Researcher: The target is a prophage antirepressor from Gloeothece verrucosa.

Target sequence: MSNLTIFTFEEQQVRFVGTADKPEWIAQDVCNVLGIEEPSSVLRNFDPDEKGVHLMHTPGGKQSMLTVTEFGLYRLIFRSNKPIAKKFQRWIIQEVIPSIRRTGSYTVPGVNPEAQRLEKLELEVENLKLKLELVKIQGKSSPEKDTSSPLDLILQISQQKGAVSARDVQKSSRFFRKCSTEQIRKWFFQLEKIGKGVIIGEGNRQKFLKNPKKFD

Starting binder: SEPSFTFTASKSDDAKVIILLFLIMLQAGFSPEILEAFIEIFVDEDNEEERRQMEEALRERER

This is the structural model for those sequences.
Amino acid sequence: MSNLTIFTFEEQQVRFVGTADKPEWIAQDVCNVLGIEEPSSVLRNFDPDEKGVHLMHTPGGKQSMLTVTEFGLYRLIFRSNKPIAKKFQRWIIQEVIPSIRRTGSYTVPGVNPEAQRLEKLELEVENLKLKLELVKIQGKSSPEKDTSSPLDLILQISQQKGAVSARDVQKSSRFFRKCSTEQIRKWFFQLEKIGKGVIIGEGNRQKFLKNPKKFD
Amino acid sequence: SEPSFTFTASKSDDAKVIILLFLIMLQAGFSPEILEAFIEIFVDEDNEEERRQMEEALRERER
Repeated sequence: MSNLTIFTFEEQQVRFVGTADKPEWIAQDVCNVLGIEEPSSVLRNFDPDEKGVHLMHTPGGKQSMLTVTEFGLYRLIFRSNKPIAKKFQRWIIQEVIPSIRRTGSYTVPGVNPEAQRLEKLELEVENLKLKLELVKIQGKSSPEKDTSSPLDLILQISQQKGAVSARDVQKSSRFFRKCSTEQIRKWFFQLEKIGKGVIIGEGNRQKFLKNPKKFD
Repeated sequence: SEPSFTFTASKSDDAKVIILLFLIMLQAGFSPEILEAFIEIFVDEDNEEERRQMEEALRERER
């Protein structure tokens, strides 16, 4: 047992008895804050991963105390009719979950999602302009025209060769030979920004390494 | 500002639940950005002491 942590509200305590990896609280303490008089009755039908038992030393000897896990705590909060608990429920239901449904994540209020979306669209427009310009210069060339962008080509090269410099990329094809190494390093930065790889080193010695495949 | 008898009791009860929620999220390892957003959303201007306590607890965790 690492330590018993006590959080005190005025004259009430809320005892933490778990660990950082598996947080648990004394159920009676949480229920006292939430106005629940009979923790054993409420917890009777909780799942095993929502509750537990902790052996506590008291002046009368050792006593088994009911606990709640993080999961059990959320369940108690979601059943509570306390005004603040209901506000928290609404925040989860009306803001957090819908944000995850629409975008896959929840962004803290104050972040401007339209600015982030505009930046992404500007990058896509620039990529399309580069593809169009290449078609005009090179004329007809079947393999590179189908679906590949400069960013996708760089990922493919790094998949095959590992860490690559801007010069390595420049020498890899006729398309990249017409690009400056500075432009290729800008594409390395864009790829790192969107989580497709990492940049190793600095300045002219920078190399780009594509992230491993499975979840990139 | 505060009602003479009901506001103090209601404020104390609401503050207990706000602090409980904050401490749960703090102990569960929520990011400073999420915890700061919680404080902004749930702690109003009449609860400055609770805000001060929460901000201090967050600073201590981040040390």

Modeller: All structures and effects here are computed predictions, with no binding measurements behind them.

Researcher: Binder D13 forms a salt bridge with target K82, and D14 rests on target I84. Does D13→E/D14→E increase binding, decrease it or leave it unchanged?

Modeller: Predicted binding is essentially unchanged. E14 keeps I84, while E13 only grazes K82, so longer acids seem to offer nothing. The starting binder remains our template.

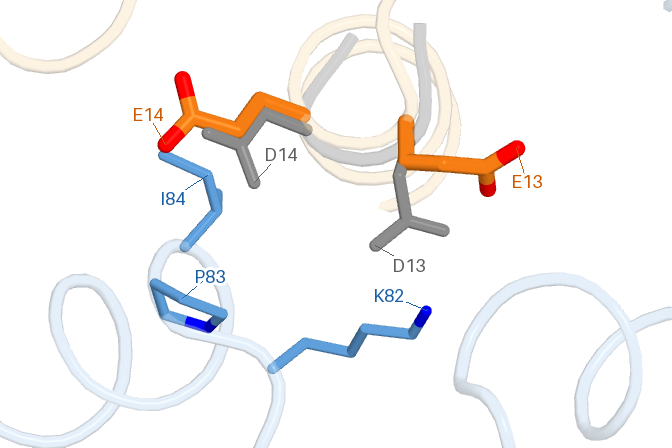
D13→E/D14→E near target K82, P83 and I84, with old side chains gray, new ones orange and target residues blue. The close-ups each come from a single predicted structure, whose polar contacts are dashed; the text goes by what most predictions agree on, which may be fewer bonds.

Researcher: Binder K16 touches target F9, and L23 touches target F7 and F9. Is K16→R/L23→V bad news for binding?

Modeller: No, the prediction is good news, and this becomes the template. R16 keeps F9, while V23 retains only F7. These contacts don't explain the gain.

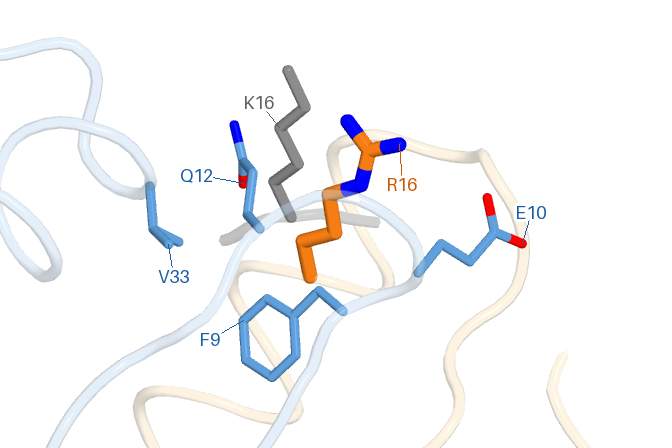
K16→R beside target F9, E10, Q12 and V33.

Researcher: Binder S4 touches target T5, while I41 lies against target W91 and hydrogen-bonds through its backbone to K87. Would S4→E/I41→P strengthen the grip?

Modeller: No, the predicted grip is far weaker, with no reliable placement. Proline lacks an amide hydrogen and may disrupt the second helix, though S4→E could contribute.

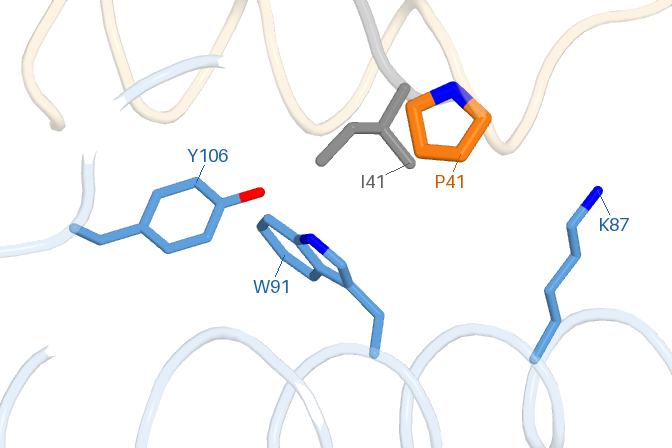
I41→P near target K87, W91 and Y106.

Researcher: Binder I19 contacts target F9, and A28 just reaches target E70 and Y74. Would I19→L/A28→L hurt binding?

Modeller: No, it should help, and we carry both forward. L19 keeps F9, and L28 nestles against target P23, W25, E70 and Y74. Leucine plausibly fills space alanine left empty, though neither mutation appears alone.

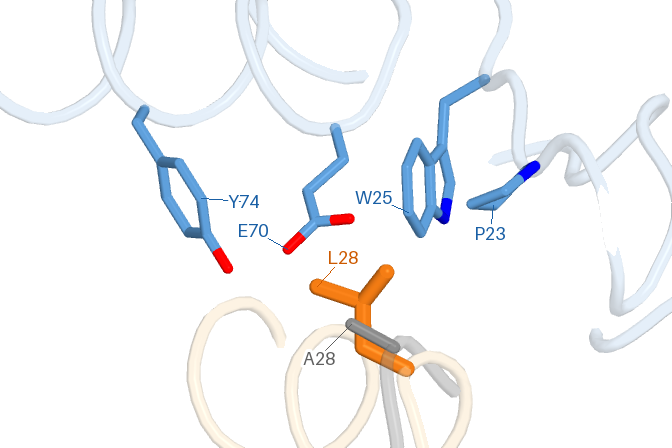
A28→L among target P23, W25, E70 and Y74.

Researcher: Binder L20 contacts target F7, V14, V33 and L34; L21 meets I77 and F88; I24 meets W25 and L73; and M25 meets F88. Briefly, L20→R/L21→D/I24→T/M25→I and binding?

Modeller: It severely impairs predicted binding, leaving no trustworthy pose. Burying charges against this hydrophobic surface is the likeliest cost.

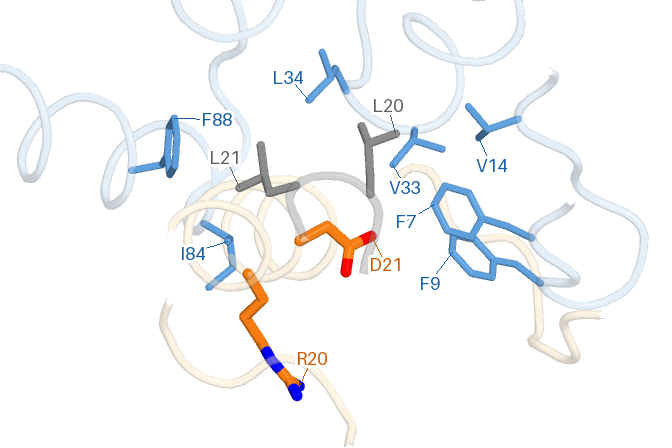
L20→R and L21→D laid onto the template's pose, near target F7, V14, V33, L34 and F88.

Researcher: Binder L20 sits in that hydrophobic patch, and E33 brushes target V108. How would you classify the effect of L20→A/E33→L?

Modeller: As a large predicted decrease, with the binder's position uncertain. Alanine probably leaves the patch unfilled, although E33→L may share the blame.

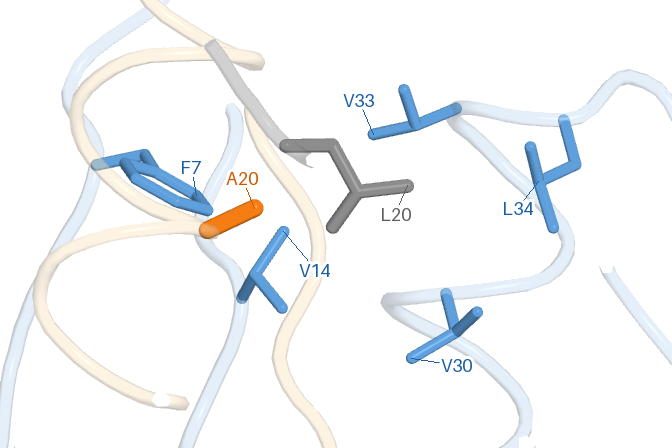
L20→A laid onto the template's pose, among target F7, V14, V30, V33 and L34.

Researcher: Binder K11 pairs with target E10, D14 touches I84, R16 touches F9, and F42 contacts K87, F88 and W91. Is K11→R/D14→N/R16→A/F42→G bad news?

Modeller: Yes, very bad news in the prediction, which gives no dependable pose. Glycine removes an aromatic contact and may loosen the helix, but the other mutations could matter too.

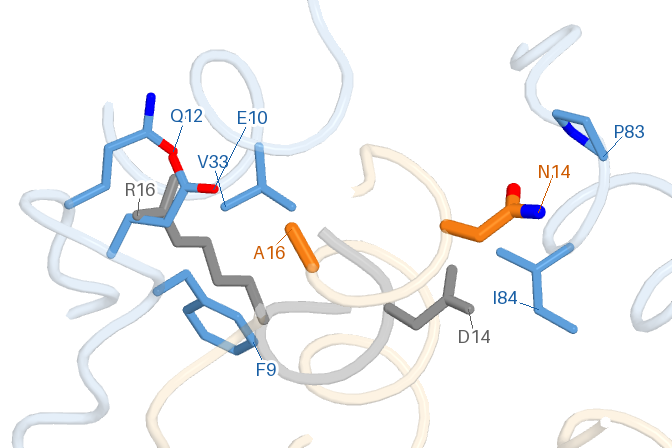
R16→A and D14→N near target F9, E10, Q12 and I84.

Researcher: Binder P3 skims target L4, and F5 skims T5 and I6. L20 occupies its patch, and I24 contacts target W25 and L73. Would P3→K/F5→Y/L20→F/I24→A strengthen binding?

Modeller: Yes, modelled binding strengthens, making this the template. K3 forms backbone hydrogen bonds with target L4 and I6, and Y5 with I6 and T8. F20 reaches target F9, V14, V30, V33, L34 and L73, while A24 hardly touches W25 and L73. Removing proline may help the strands pair, and alanine may make room for the ring, but their contributions can't be separated.

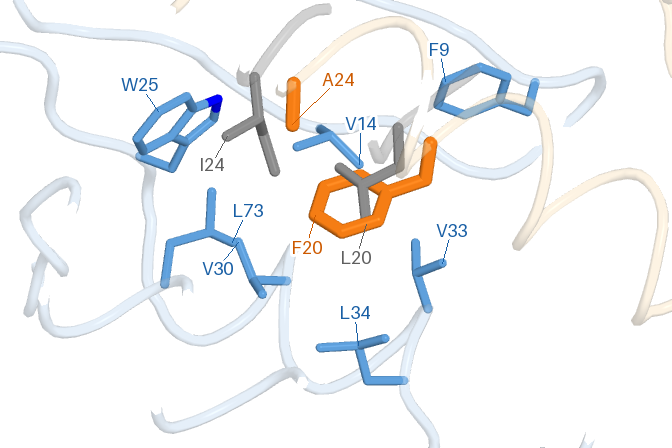
L20→F and I24→A among target F9, V14, W25, V30, V33, L34 and L73.

Researcher: Binder F20 now fills that pocket, and M25 leans on target F88. Would F20→W/M25→N hurt?

Modeller: Yes, it's predicted to hurt badly, and no convincing pose emerges. Tryptophan may be too bulky, while polar asparagine is a poor partner for F88.

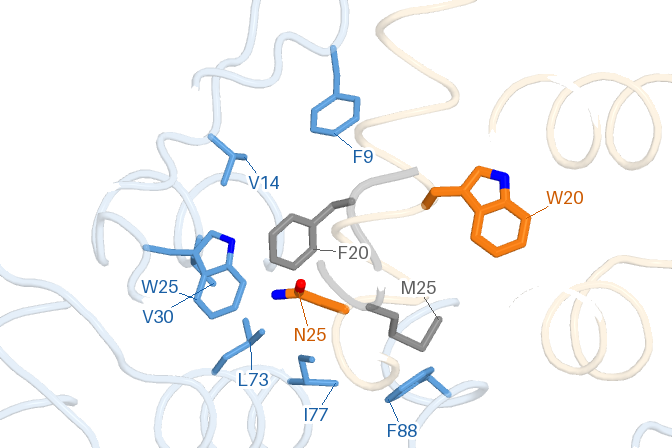
F20→W and M25→N laid onto the template's pose, near target V14, V30, L73 and F88.

Researcher: Binder F30, in a loop, grazes target Y74, and E33 grazes V108. In short, F30→Q/E33→R and binding?

Modeller: Predicted binding falls sharply, without a reliable placement. Such light contacts don't explain that. Perhaps F30 supports the binder's own fold.

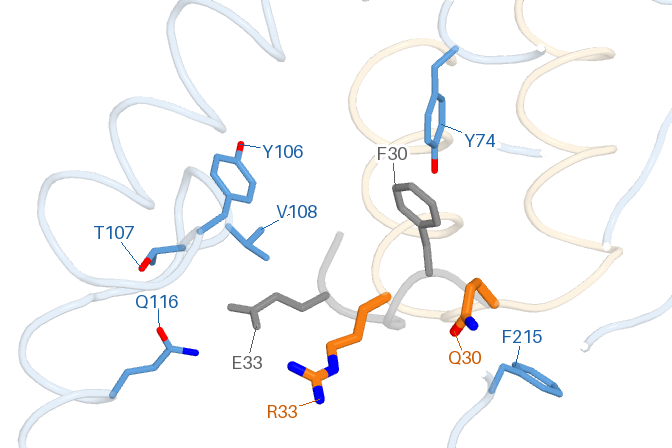
F30→Q/E33→R laid onto the template's pose, near target Y74, Y106 and V108.

Researcher: Binder E2 touches target L4, A9 brushes E10, V17 touches I84, and F20 sits in its pocket. Is binding increased, decreased or unchanged by E2→I/A9→Y/V17→F/F20→W?

Modeller: Greatly decreased, by prediction. I2 adds target I6, Y9 meets F9 and E10, F17 adds L34, I77 and A85, and W20 gains I77 but loses F9 and L34. Binder D13, L21 and M25 lose contact with target K82, I77 and F88, respectively. The larger rings may crowd their neighbours away.

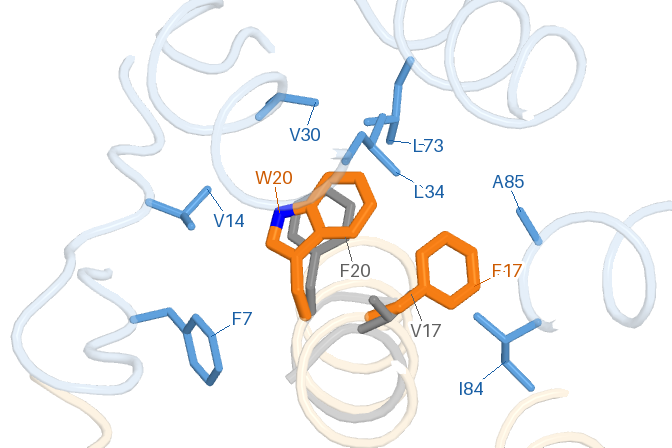
V17→F and F20→W among target V14, V30, L34, L73, I84 and A85.

Researcher: Binder F7 contacts target F7 and F9, with a backbone hydrogen bond to T8. Binder A37 touches target V108. Is F7→T/A37→K bad news?

Modeller: Neither good nor bad in the prediction, so the template stays. K37 keeps V108, but T7 has no lasting contact, and binder K3 loses its backbone bonds. Binder V17 and A24 gain packing on target K82 and W25, perhaps compensating.

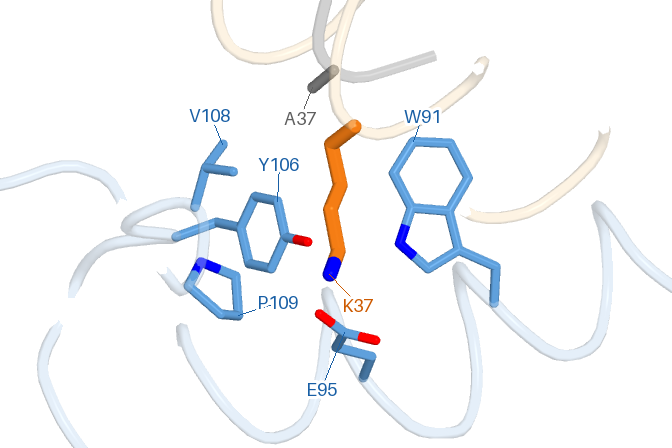
A37→K near target W91, E95, Y106, V108 and P109.

Researcher: Binder S10 has no consistent target contact, and V23 now touches target F7 and F9. Would S10→A/V23→L tighten the grip?

Modeller: Yes, the computed grip tightens, and this is the new template. A10 brushes target E10, and L23 keeps the same partners, while binder Q27 loses a hydrogen bond to target W25. The contacts offer no clear reason. Both leucine and valine at 23 have now accompanied gains.

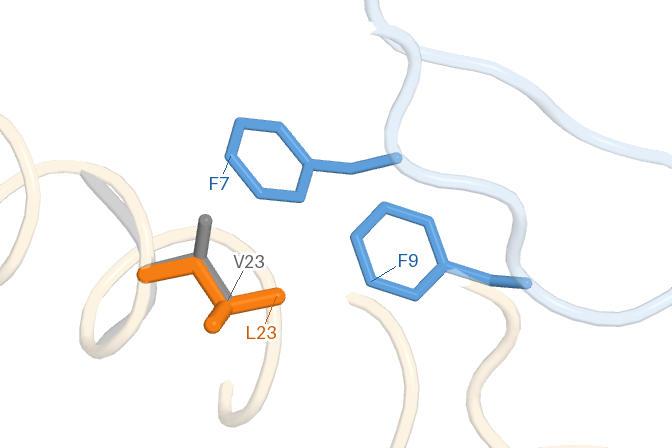
V23→L beside target F7 and F9, with the old binder laid onto the new pose.

Researcher: Binder V17 rests on target I84, and E36 makes no regular contact. Would V17→I/E36→R hurt?

Modeller: Yes, it's expected to hurt. I17 adds target V33 and K82, and R36 stays uninvolved. Binder D13 loses its packing on K82, and F42 on I84. As with phenylalanine, extra bulk at 17 may displace neighbours.

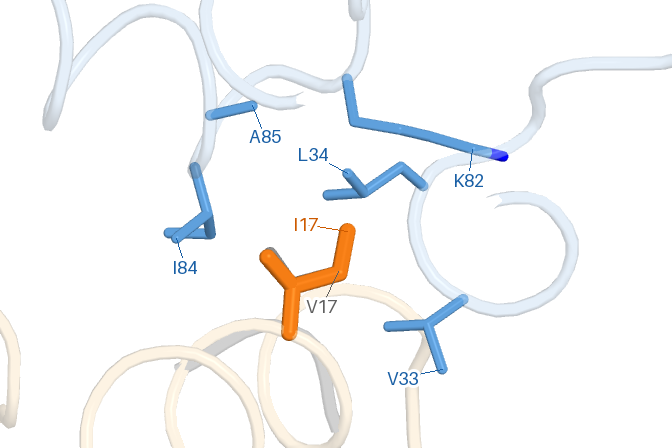
V17→I near target V33, L34, K82, I84 and A85.

Researcher: Binder E33 lies against target V108, and I34 against Y106. Briefly, E33→A/I34→E and binding?

Modeller: It impairs predicted binding. A33 only skims target V108 and V111, and E34 trades Y106 for V108. Binder M25, F38 and F42 lose target F88, W91 and I84, respectively. Replacing a hydrophobic side chain with a charge may unsettle the second helix.

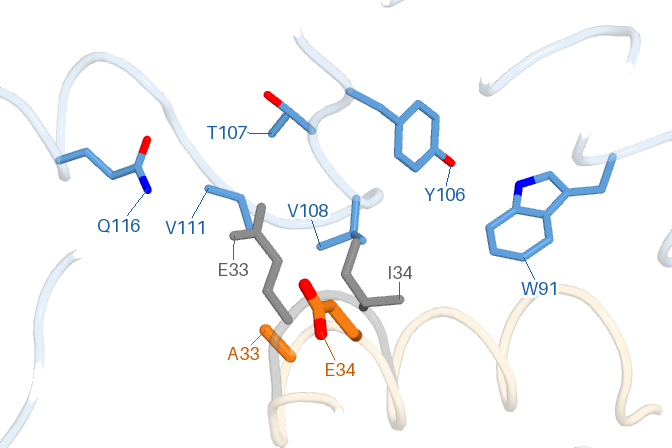
E33→A/I34→E near target W91, Y106, V108 and V111.

Researcher: Binder K3 pairs with target L4 and I6 and touches T5. A10 brushes target E10, F20 fills its pocket, and A37 touches V108. How do you classify K3→Y/A10→Q/F20→W/A37→F?

Modeller: Predicted binding is greatly decreased, and the pose moves. Y3 keeps only its I6 bond, and Q10 still brushes E10. W20 adds target I77, and F37 adds W91 and P109, but binder I34 loses Y106, while F38 and I41 lose W91. The added bulk probably pushes the helices out of place.

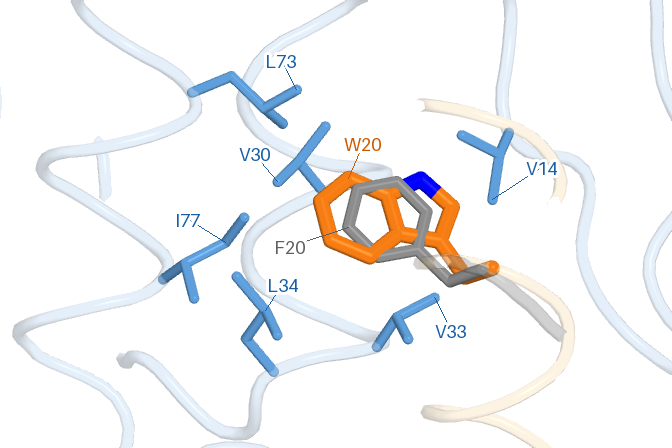
F20→W among target V14, V30, V33, L34, L73 and I77, with the old binder laid onto the new pose.

Researcher: Which design is best overall?

Modeller: The template from S10→A/V23→L, with a confidently modelled interface and predicted binding far better than the start's. Its net mutations are P3→K/F5→Y/S10→A/K16→R/I19→L/L20→F/I24→A/A28→L.

Final sequence: SEKSYTFTAAKSDDARVILFLFLAMLQLGFSPEILEAFIEIFVDEDNEEERRQMEEALRERER

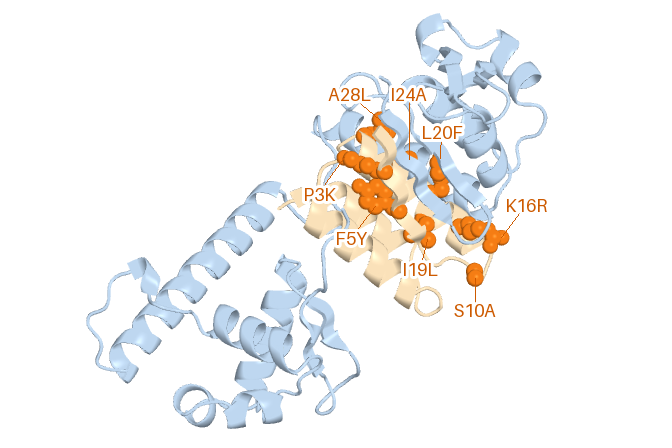
The final complex, with the target pale blue, the binder pale orange and side chains that differ from the start as orange spheres.

Researcher: What does this target want from a binder?

Modeller: The predictions favor a hydrophobic first helix with carefully sized side chains. Binder F20, alongside a small A24, fills the pocket of target V14, V30, V33, L34 and L73. Binder L21 and M25 cover target F88, L19 and L23 meet F9, and L28 reaches W25 and Y74. A compact valine suits position 17, near the salt bridge from binder D13 to target K82.

They also favor an opening strand whose backbone pairs with target L4, I6 and T8. On the second helix, hydrophobic I34 meets target Y106, while F38, I41 and F42 gather around target W91.

These mutations all came in groups, so individual blame is inferred. Still, the predictions argue against charges at binder 20, 21 or 34, alanine or tryptophan at 20, extra bulk at 17, a polar residue at 30, and proline or glycine at 41 and 42. New contacts offer little if they displace existing ones.